# Edits to an antibody Fv against a bacterial ester cyclase

The target was a bacterial ester cyclase: MSLERNKSLVAQFYGALERADFDAVAAMCSADFVFYGQIDSPRPGIEGFIEAEKKHLDAFENLTMTPQMLVAEGDRVAAYVVVEGDHVGEFYGVPPTGAHLRMSMLNLFTIVDGKVTEKRAHYDRLDHIEQLTAGR

Starting Fv, numbered sequentially along each chain: VH: QVQLVQSGAEVKKPGASVKVSCKASGYDFASGFMHWVRQAPGQGLEWMGRIFEASGNAKYAPRLQDRVTMTRDTSTSTVYMELSSLRSEDTAVYYCARITNRSTEQEDVWGQGTTVTVSS VL: DVVMTQSPLSLPVTLGQPASISCKSSQSYLRSSGSKSLNWFQQRPGQSPRRLIYKVSNLDSGVPDRFSGSGSGTDFTLKISRVEAEDVGVYYCMQYLKGLYTFGQGTRLEIK

Predicted structure:
């Protein structure tokens, strides 16, 4: 799989998430897919990942996920992603505030035989909570 | 089920203020945004702003931000739009609306409109 | 400021024929969130507006499937495959960008 094909798959992954097209997301992932929201907290299986992402997506109105930069090497793609939305549902234990969230994440994808096998998220949760609770 | 009922028509002079109410029913008030949209006679729709029902946080169209204030009263499930320093071009029908776009929930509910006439 | 430009502004159509309405945003939306939050509204004579389409192409509840939306970037289209008498009215696009909403100037659809 070329580096450009791997980057394209990751871009398509975020497009599908943004549309809440979970069948497309599942089709891009291997049967042994594992998600890490935190370093030592694996969540194996696409079903668990989709359940968690559905809750996050439902917490926001006008949600977008925009890959700003994709860097590929070997079987990995690092994605610098900006997520925006208006806070209308519970998120990180914070009840709806109506605040506009604009957050960045760095996600590391592992791709084998054209399927995502692993996704590791890196983000600043304190910044996200501060944006939602600051009263700005 | 969800309904938005607005206050009645208003006639105002230039320089006055008007405060239009929008009473919500059929859902738990405090779970989304209430929008205000106006329409001058024979003209198109103009978005004025929105208020988050739970917090009262509001954002206004830049053209109107110096003259418009949106508030809410959660005890009566009512949102208010106040427009100050009225001019003849503020003559319009004023709508409140819930227009939401979430992954699992979509709302499009409009009030009946409130006619505000500004004349000398 | 975002400007949403609709064309045509007046659209006379024969019953049963297709109609197409264009909406263009003044701002580039390559990798922009704004292009993904494009809505279409219908206002029948004497009525409050009603949303037809959200997120560019998704039909709102109860909207007939003869309506469709498409587009990306700065260019969007609303189509009616077969115009019916009840479709008479004014059609507006509306875009969300960074907490602000902007309507197009409207397209008046009439039966000729």
């Amino acid at each position: 799989m070329s580096l450009e094909r791997n980057k394209s798959l990751v871009a398509q992954f975020y497009g599908a998430l943004e549309r809440a097209d979970f069948d497309a997301v599942a089709a891009m992932c291997s049967a042994d897919f594992v998600f890490y929201g935190q370093i030592d907290s694996p969540r194996p299986g696409i079903e668990g990942f989709i359940e968690a992402e559905k809750k996050h997506l439902d917490a926001f109105e006008n949600l977008t996920m925009t890959p700003q930069m994709l860097v590929a090497e070997g079987d990995r793609v690092a994605a610098y992603v900006v997520v925006e939305g208006d806070h209308v549902g519970e998120f990180y234990g914070v009840p709806p505030t109506g605040a506009h969230l604009r957050m960045s994440m760095l996600n590391l994808f592992t791709i084998v035989d054209g399927k995502v096998t692993e996704k590791r998220a890196h983000y600043d949760r304190l910044d996200h909570i501060e944006q939602l609770t600051a009263g700005r | 089920q969800v309904q938005l009922v607005q206050s009645g028509a208003e006639v105002k002079k230039p320089g006055a203020s008007v405060k239009v109410s929008c009473k919500a029913s059929g859902y738990d008030f405090a779970s989304g945004f209430m929008h205000w949209v106006r329409q001058a006679p024979g003209q198109g729709l103009e978005w004025m702003g929105r208020i988050f029902e739970a917090s009262g946080n509001a954002k206004y169209a830049p053209r109107l931000q110096d003259r418009v204030t949106m508030t809410r009263d959660t005890s009566t499930s009512t949102v208010y739009m106040e427009l100050s320093s009225l001019r003849s071009e503020d003559t319009a029908v004023y709508y409140c609306a819930r227009i939401t776009n979430r992954s699992t929930e979509q709302e499009d509910v409009w009030g009946q409109g409130t006619t505000v006439t500004v004349s000398s | 400021d975002v400007v949403m430009t609709q064309s045509p502004l007046s659209l006379p159509v024969t019953l049963g024929q297709p109609a197409s309405i264009s909406c263009k945003s003044s701002q580039s939306y390559l990798r922009s969130s704004g292009s993904k939050s494009l809505n279409w509204f219908q206002q029948r004579p004497g009525q409050s507006p009603r949303r037809l389409i959200y997120k560019v192409s998704n039909l709102d509840s109860g909207v007939p499937d003869r309506f469709s939306g498409s587009g990306s970037g700065t260019d969007f289209t609303l189509k009616i495959s077969r115009v019916e008498a009840e479709d008479v009215g004014v059609y507006y696009c509306m875009q969300y960008l960074k907490g602000l909403y902007t309507f197009g100037q409207g397209t008046r659809l009439e039966i000729k």

All structures and binding effects were computed predictions, not measurements.

## Heavy-chain Arg102Tyr and light-chain Ser33Arg

Heavy-chain Arg102 had hydrogen-bonded to the target's Asp58 backbone and rested against Val88, while light-chain Ser33 lay against target Thr64. With tyrosine and arginine in their places, the design underperformed the starting baseline in silico. No reliable pose emerged to explain why.

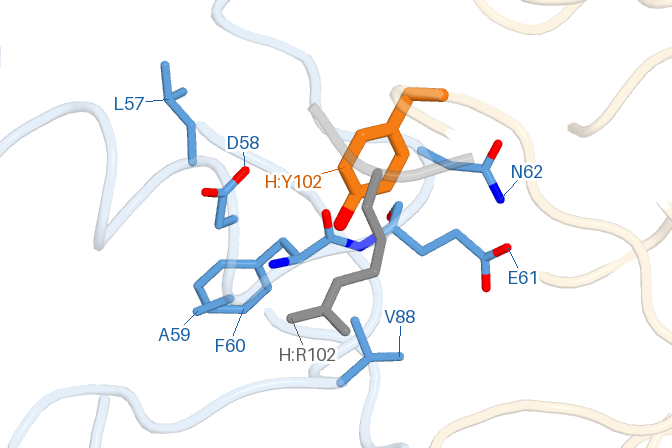
Heavy-chain Arg102Tyr overlaid on the baseline pose near target Asp58 and Val88, with the old side chain gray, the new orange and target residues blue. Here and below, any dashes link polar atoms that lie close in one sampled model; the text follows the consensus of the predictions, so the two can differ.

## Heavy-chain Phe33Val and Asn101Leu

Valine replaced a ring that covered target Asp86, Val88 and Gly98, and leucine an asparagine whose backbone bonded to target Glu61 and Asn62. Predicted affinity decreased sharply. The binding geometry was uncertain, though valine may have been too small to cover the same surface.

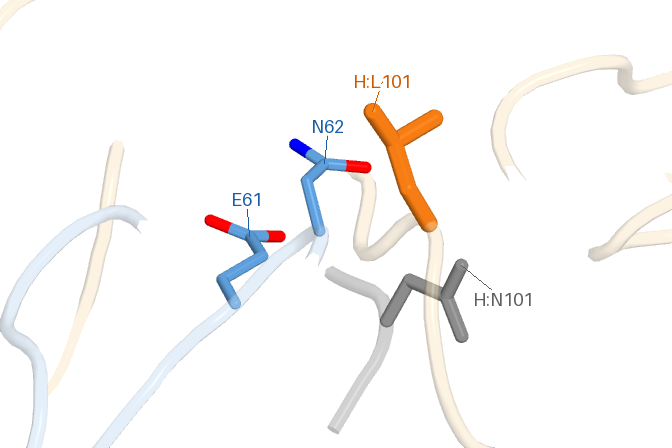
Heavy-chain Asn101Leu overlaid on the baseline pose beside target Glu61 and Asn62.

## Heavy-chain Arg50Tyr and Thr100Asn

Before these edits, Arg50 formed a salt bridge with target Asp86, and Thr100 grazed target Glu61. The variant was far inferior by the score. It could not be placed confidently, but losing the positive charge opposite Asp86 was a plausible cost.

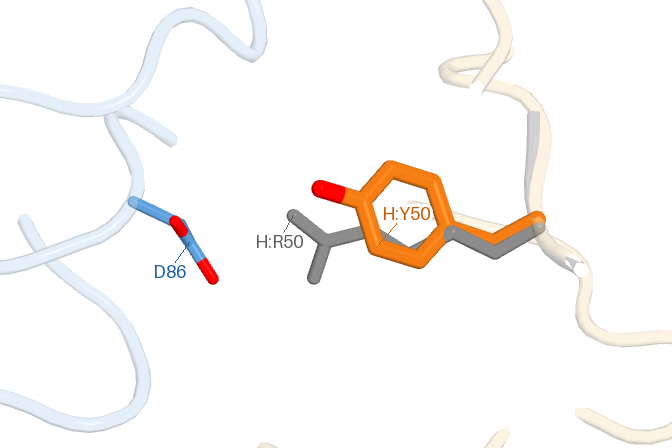
Heavy-chain Arg50Tyr overlaid on the baseline pose at target Asp86.

## Heavy-chain Ile99Asn and Arg102Leu

Both edits fell in CDR-H3, where Ile99 had skimmed target Glu61 and Arg102 had met target Asp58 and Val88. The predicted effect was negative. Leucine lacks arginine's side-chain hydrogen-bond donors, but without a dependable pose the cause stayed open.

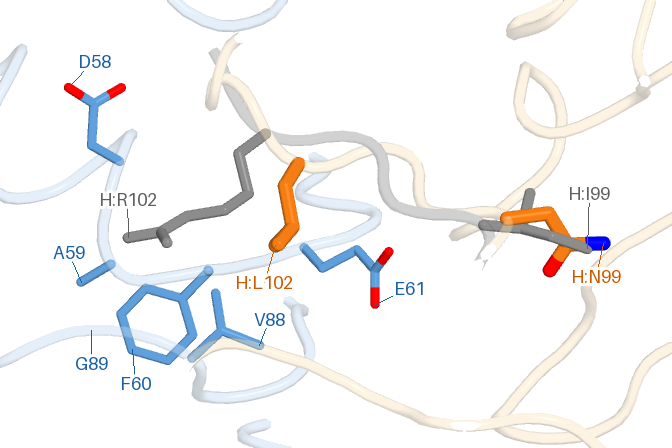
Heavy-chain Arg102Leu and Ile99Asn near target Asp58, Glu61 and Val88.

## Heavy-chain Ser103Ala and light-chain Gly99Ser

Heavy-chain Ser103 had only brushed target Ala20, Leu57 and Asp58, and light-chain Gly99 had no lasting contact. The edited design outperformed the baseline in silico and replaced it.

Ala103 settled against target Leu57, its backbone bonding to Asp58. Light-chain Ser99 hydrogen-bonded to target Asp86, and light-chain Lys36 gained a bond to target Thr66. A methyl group probably suited the leucine, and a hydroxyl the carboxylate, though neither edit was tested alone.

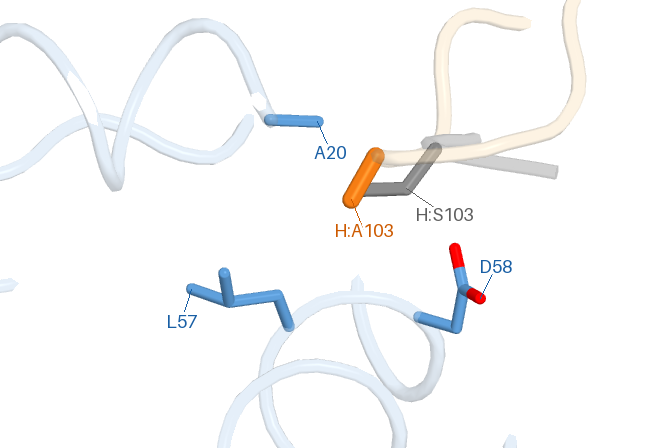
Heavy-chain Ser103Ala beside target Ala20, Leu57 and Asp58.

## Heavy-chain Arg102Glu and Ala103Ser

This trial reversed the charge of Arg102, now resting on target Val88, and restored serine where Ala103 met target Leu57 and Asp58. Predicted affinity was essentially unchanged, and the baseline stayed. The Fv adopted a different pose, with Glu102 against target Gly15 and salt-bridged to Arg19, while Ser103 had no stable partner. The tie therefore said little about the original site.

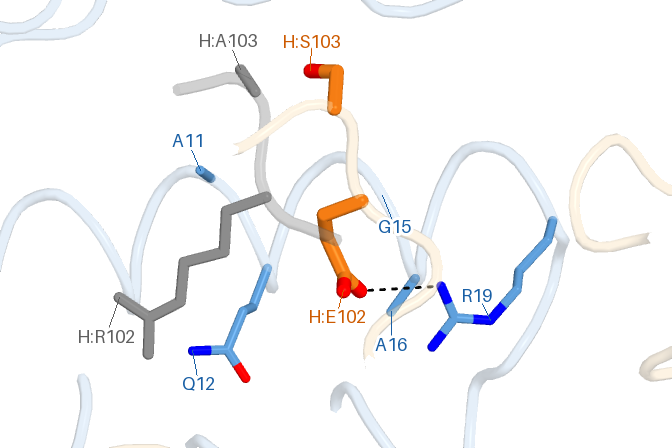
Heavy-chain Arg102Glu and Ala103Ser near target Gly15 and Arg19, with the baseline overlaid on the new pose.

## Light-chain Lys36Ser and Tyr96Thr

Lys36 had salt-bridged target Glu18, touched Thr64, and bonded to Thr66 and the Met65 backbone. Tyr96 had lain against target Asn62 and Asp86, hydrogen-bonding to Asp86 and His100. Shortening both weakened the modelled interaction.

Ser36 touched Glu18 and bonded to the target's Leu63 backbone, while Thr96 retained only Asn62. The lost salt bridge and hydrogen bonds likely contributed.

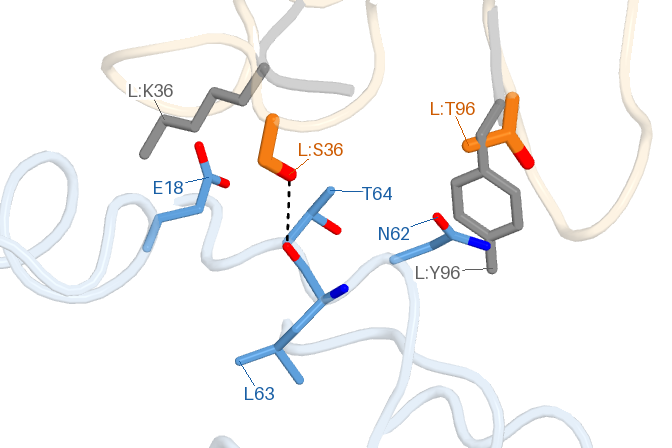
Light-chain Lys36Ser and Tyr96Thr near target Glu18, Asn62 and Leu63, with the baseline overlaid on the new pose.

## Heavy-chain Arg102Met and light-chain Lys55Asn

Methionine replaced the arginine on target Val88, and asparagine the lysine bonded to the target's Leu63 backbone. The pair underperformed badly in silico.

Met102 contacted target Asp58, Phe60, Glu61 and Val88, but Asn55 disengaged. The pose shifted, separating heavy-chain Ala103 from target Leu57 and Asp58. These losses apparently outweighed the added packing and new hydrogen bonds elsewhere.

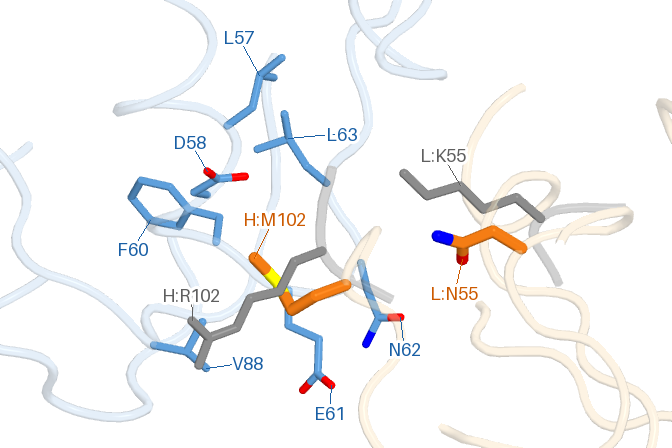
Heavy-chain Arg102Met and light-chain Lys55Asn near target Phe60, Leu63 and Val88.

## Heavy-chain Phe52Asn and Thr100Trp

Phe52 had covered target Val88, Pro96, Thr97 and Gly98, while Thr100 sat against target Glu61. The predicted effect of replacing them was strongly negative. No trustworthy pose resulted, leaving lost aromatic packing and crowding by tryptophan as possible explanations.

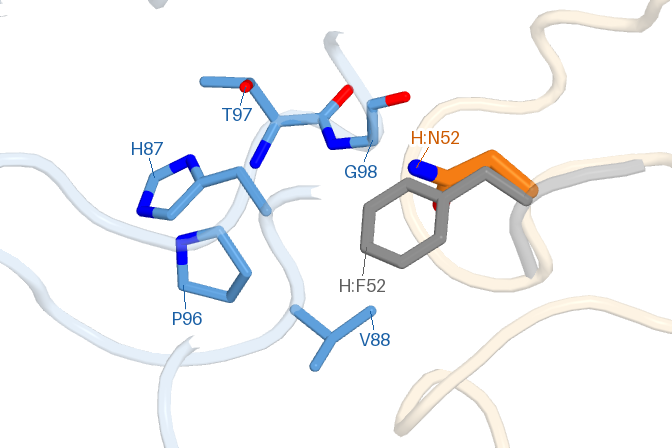
Heavy-chain Phe52Asn overlaid on the baseline pose near target Val88, Pro96 and Thr97.

## Heavy-chain Gly32Ser and light-chain Tyr96Arg

Serine replaced a glycine in marginal contact with target Glu61, and arginine the tyrosine bonded to target Asp86 and His100. Predicted affinity decreased. Ser32 remained marginal, while Arg96 engaged only target Asn62, suggesting that losing Asp86 and His100 mattered.

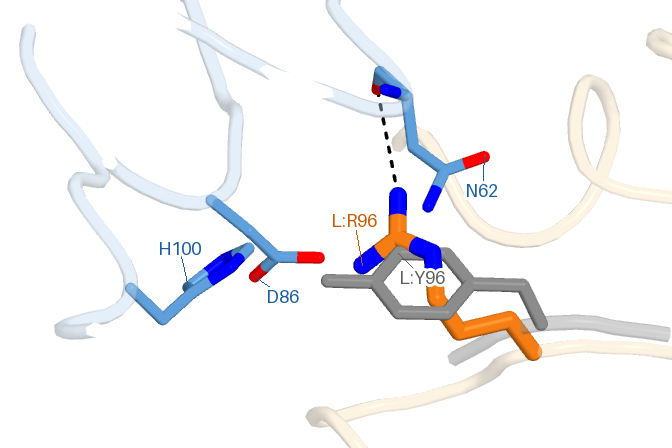
Light-chain Tyr96Arg with target Asn62, Asp86 and His100.

## Light-chain Tyr96Arg and Lys98Glu

The same tyrosine edit was paired with a charge reversal at Lys98, which had lightly touched target His100. The variant was about level by the score and was not kept.

Here Arg96 salt-bridged target Asp86 and bonded to His100, while Glu98 made no persistent contact. Keeping the tyrosine's partners may have made arginine tolerable, though the accompanying edit also differed.

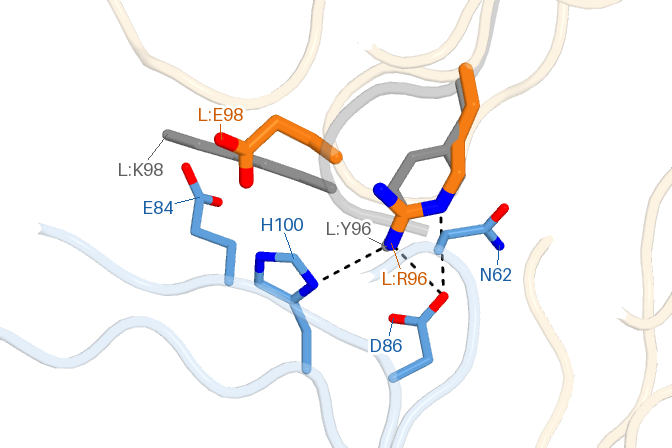
Light-chain Tyr96Arg and Lys98Glu near target Glu84, Asp86 and His100.

## Heavy-chain Arg50Asp and Arg102Thr

These edits removed the arginine paired with target Asp86 and the one lying on target Val88. The modelled interaction became much weaker. Although the pose was unresolved, Asp50 would be expected to repel Asp86, and both trials that removed Arg50 were consistent with a need for its charge.

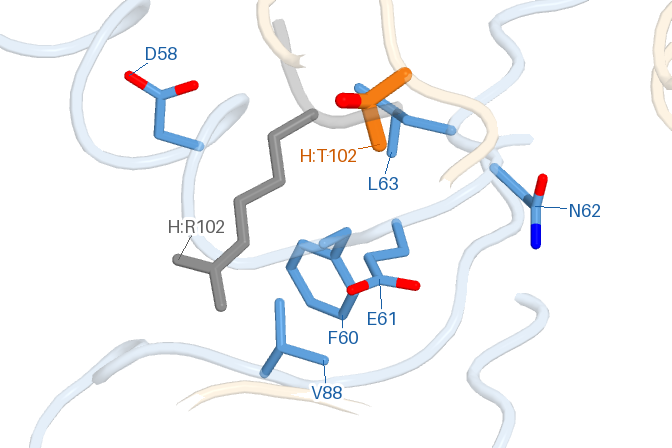
Heavy-chain Arg102Thr overlaid on the baseline pose near target Asp58, Glu61 and Val88.

## Heavy-chain Thr104Glu and light-chain Tyr96Gln

Thr104 had touched target Lys54 and held Asp58 through backbone and side-chain hydrogen bonds, and Tyr96 had linked target Asp86 and His100. Predicted affinity fell steeply with the substitutions.

In a shifted pose, Glu104 found no steady partner, Gln96 touched only target Asn62, and heavy-chain Ala103 lost its contacts. Repulsion between glutamate and Asp58 may have compounded the loss of the tyrosine.

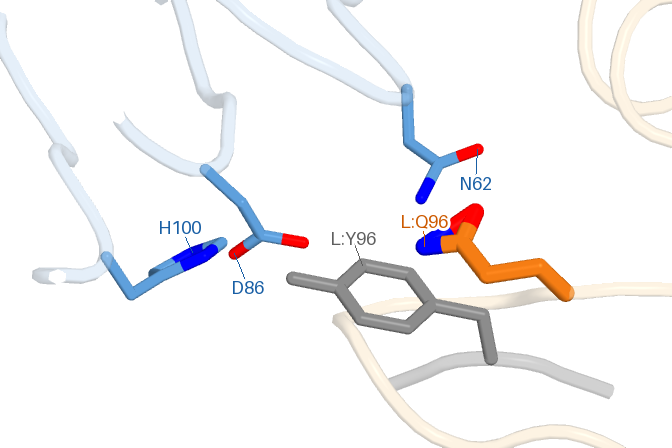
Light-chain Tyr96Gln with target Asn62, Asp86 and His100.

## Heavy-chain Ser55His and Thr104Asn

Histidine replaced a serine grazing target Thr97, and asparagine the threonine on target Lys54 and Asp58. This design was inferior by the score.

His55 leaned on Thr97 and bonded to the target's Pro96 backbone. Asn104 still bonded to Asp58 but lost threonine's packing and backbone bond, and neighboring Ala103 disengaged. Threonine's compact, branched shape probably fitted this helix better.

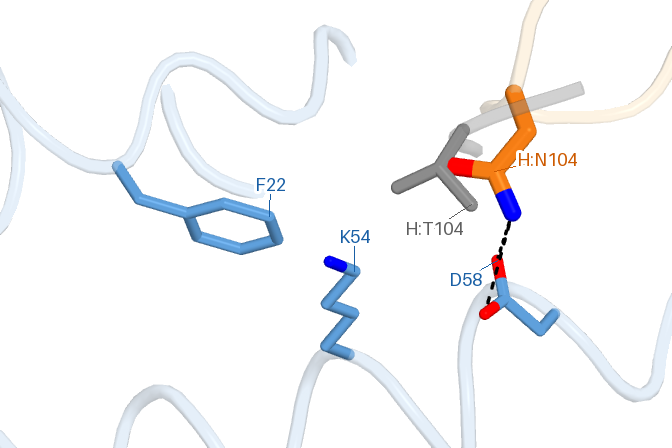
Heavy-chain Thr104Asn near target Phe22, Lys54 and Asp58.

## Heavy-chain Ser31Arg and light-chain Ser33Arg

Heavy-chain Ser31 had scarcely reached target Val88, while light-chain Ser33 lay against target Thr64 and Glu84. The predicted effect of the arginines was neutral, so the baseline stood.

Heavy-chain Arg31 stayed peripheral, and light-chain Arg33 approached the like-charged target Arg102. Hydrogen bonds were lost in the light chain, perhaps offset by heavy-chain gains at target Glu61 and Thr97.

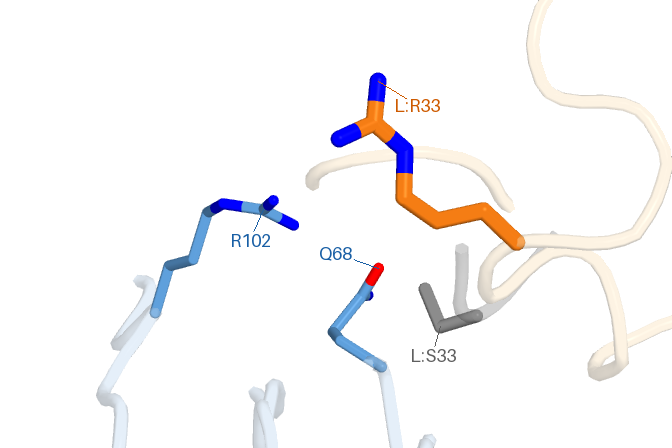
Light-chain Ser33Arg near target Gln68 and Arg102, with the baseline overlaid on the new pose.

## Heavy-chain Phe33Trp and Asn101Arg

Larger residues replaced Phe33, on target Asp86, Val88 and Gly98, and Asn101, closely hydrogen-bonded to target Asn62. The variant underperformed by a wide margin in silico and gave no reliable pose. Together with the earlier valine and leucine pair, this suggested that at least one position required a close fit.

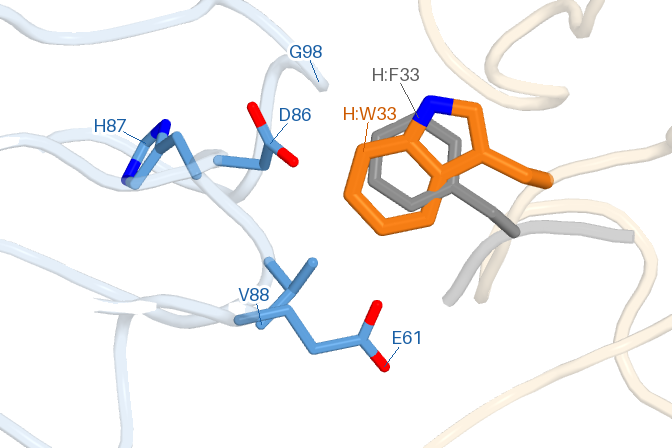
Heavy-chain Phe33Trp near target Asp86, Val88 and Gly98.

## Light-chain Arg31Asp and Leu97Ile

Arg31 had hydrogen-bonded to target Gln68, and Leu97 had no sustained contact. Predicted affinity increased, and both edits were kept.

Asp31 formed a salt bridge with target Arg102, and light-chain Lys98 gained one with target Glu84, although each also sat near a like charge. Ile97 remained uninvolved. Better charge pairing was the likely reason, but the edits were not separated.

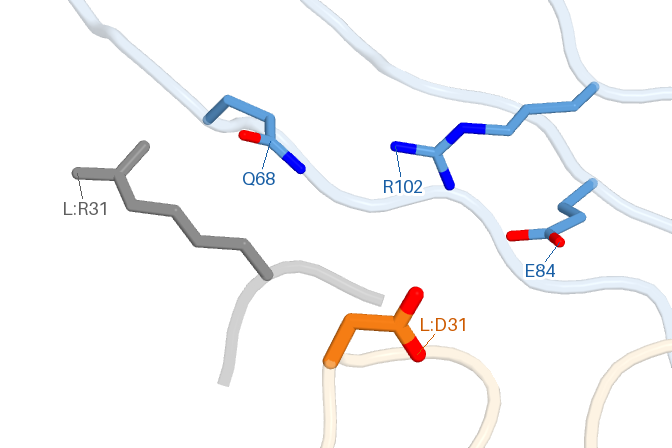
Light-chain Arg31Asp near target Gln68, Glu84 and Arg102.

## Heavy-chain Ser103Ala with light-chain Arg31Asp, Leu97Ile and Gly99Ser

The best design carried these four edits. It was far superior to the start by the score, with a moderately confident predicted interface.

Final sequence: VH: QVQLVQSGAEVKKPGASVKVSCKASGYDFASGFMHWVRQAPGQGLEWMGRIFEASGNAKYAPRLQDRVTMTRDTSTSTVYMELSSLRSEDTAVYYCARITNRATEQEDVWGQGTTVTVSS VL: DVVMTQSPLSLPVTLGQPASISCKSSQSYLDSSGSKSLNWFQQRPGQSPRRLIYKVSNLDSGVPDRFSGSGSGTDFTLKISRVEAEDVGVYYCMQYIKSLYTFGQGTRLEIK

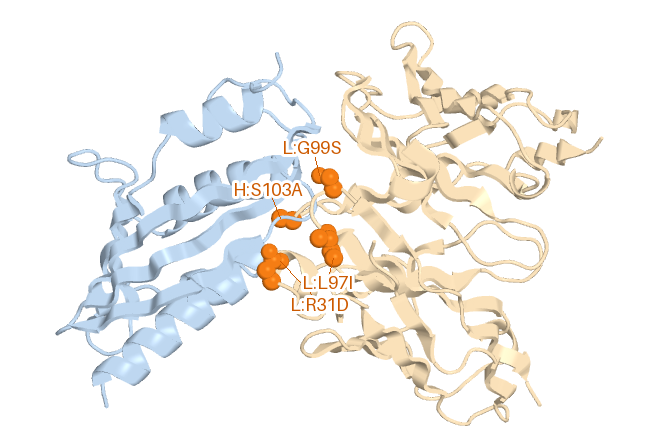
The final complex, with the target pale blue, the binder pale orange and the changed side chains as orange spheres.

## What this target wanted from a binder

In the heavy chain, the predictions favored phenylalanines at 33 and 52 around target Val88 and Gly98, a positive Arg50 opposite target Asp86, and Asn101 bonding to target Asn62. Compact Ala103 and Thr104 suited the target helix bearing Lys54, Leu57 and Asp58.

In the light chain, they favored hydrogen-bond donors Tyr96 and Ser99 at target Asp86, Lys36 at target Glu18, and Lys55 at the target's Leu63 backbone. Asp31 and Lys98 complemented the charges of target Arg102 and Glu84.

Because edits came in pairs, individual preferences remained inferences. The predictions argued against resizing the heavy-chain phenylalanines, placing acids opposite target Asp58 or Asp86, and giving up the light-chain bonds to target Asp86 and His100. No variant replacing heavy-chain Arg102 improved on its baseline, and new contacts never compensated for pulling CDR-H3 off the helix.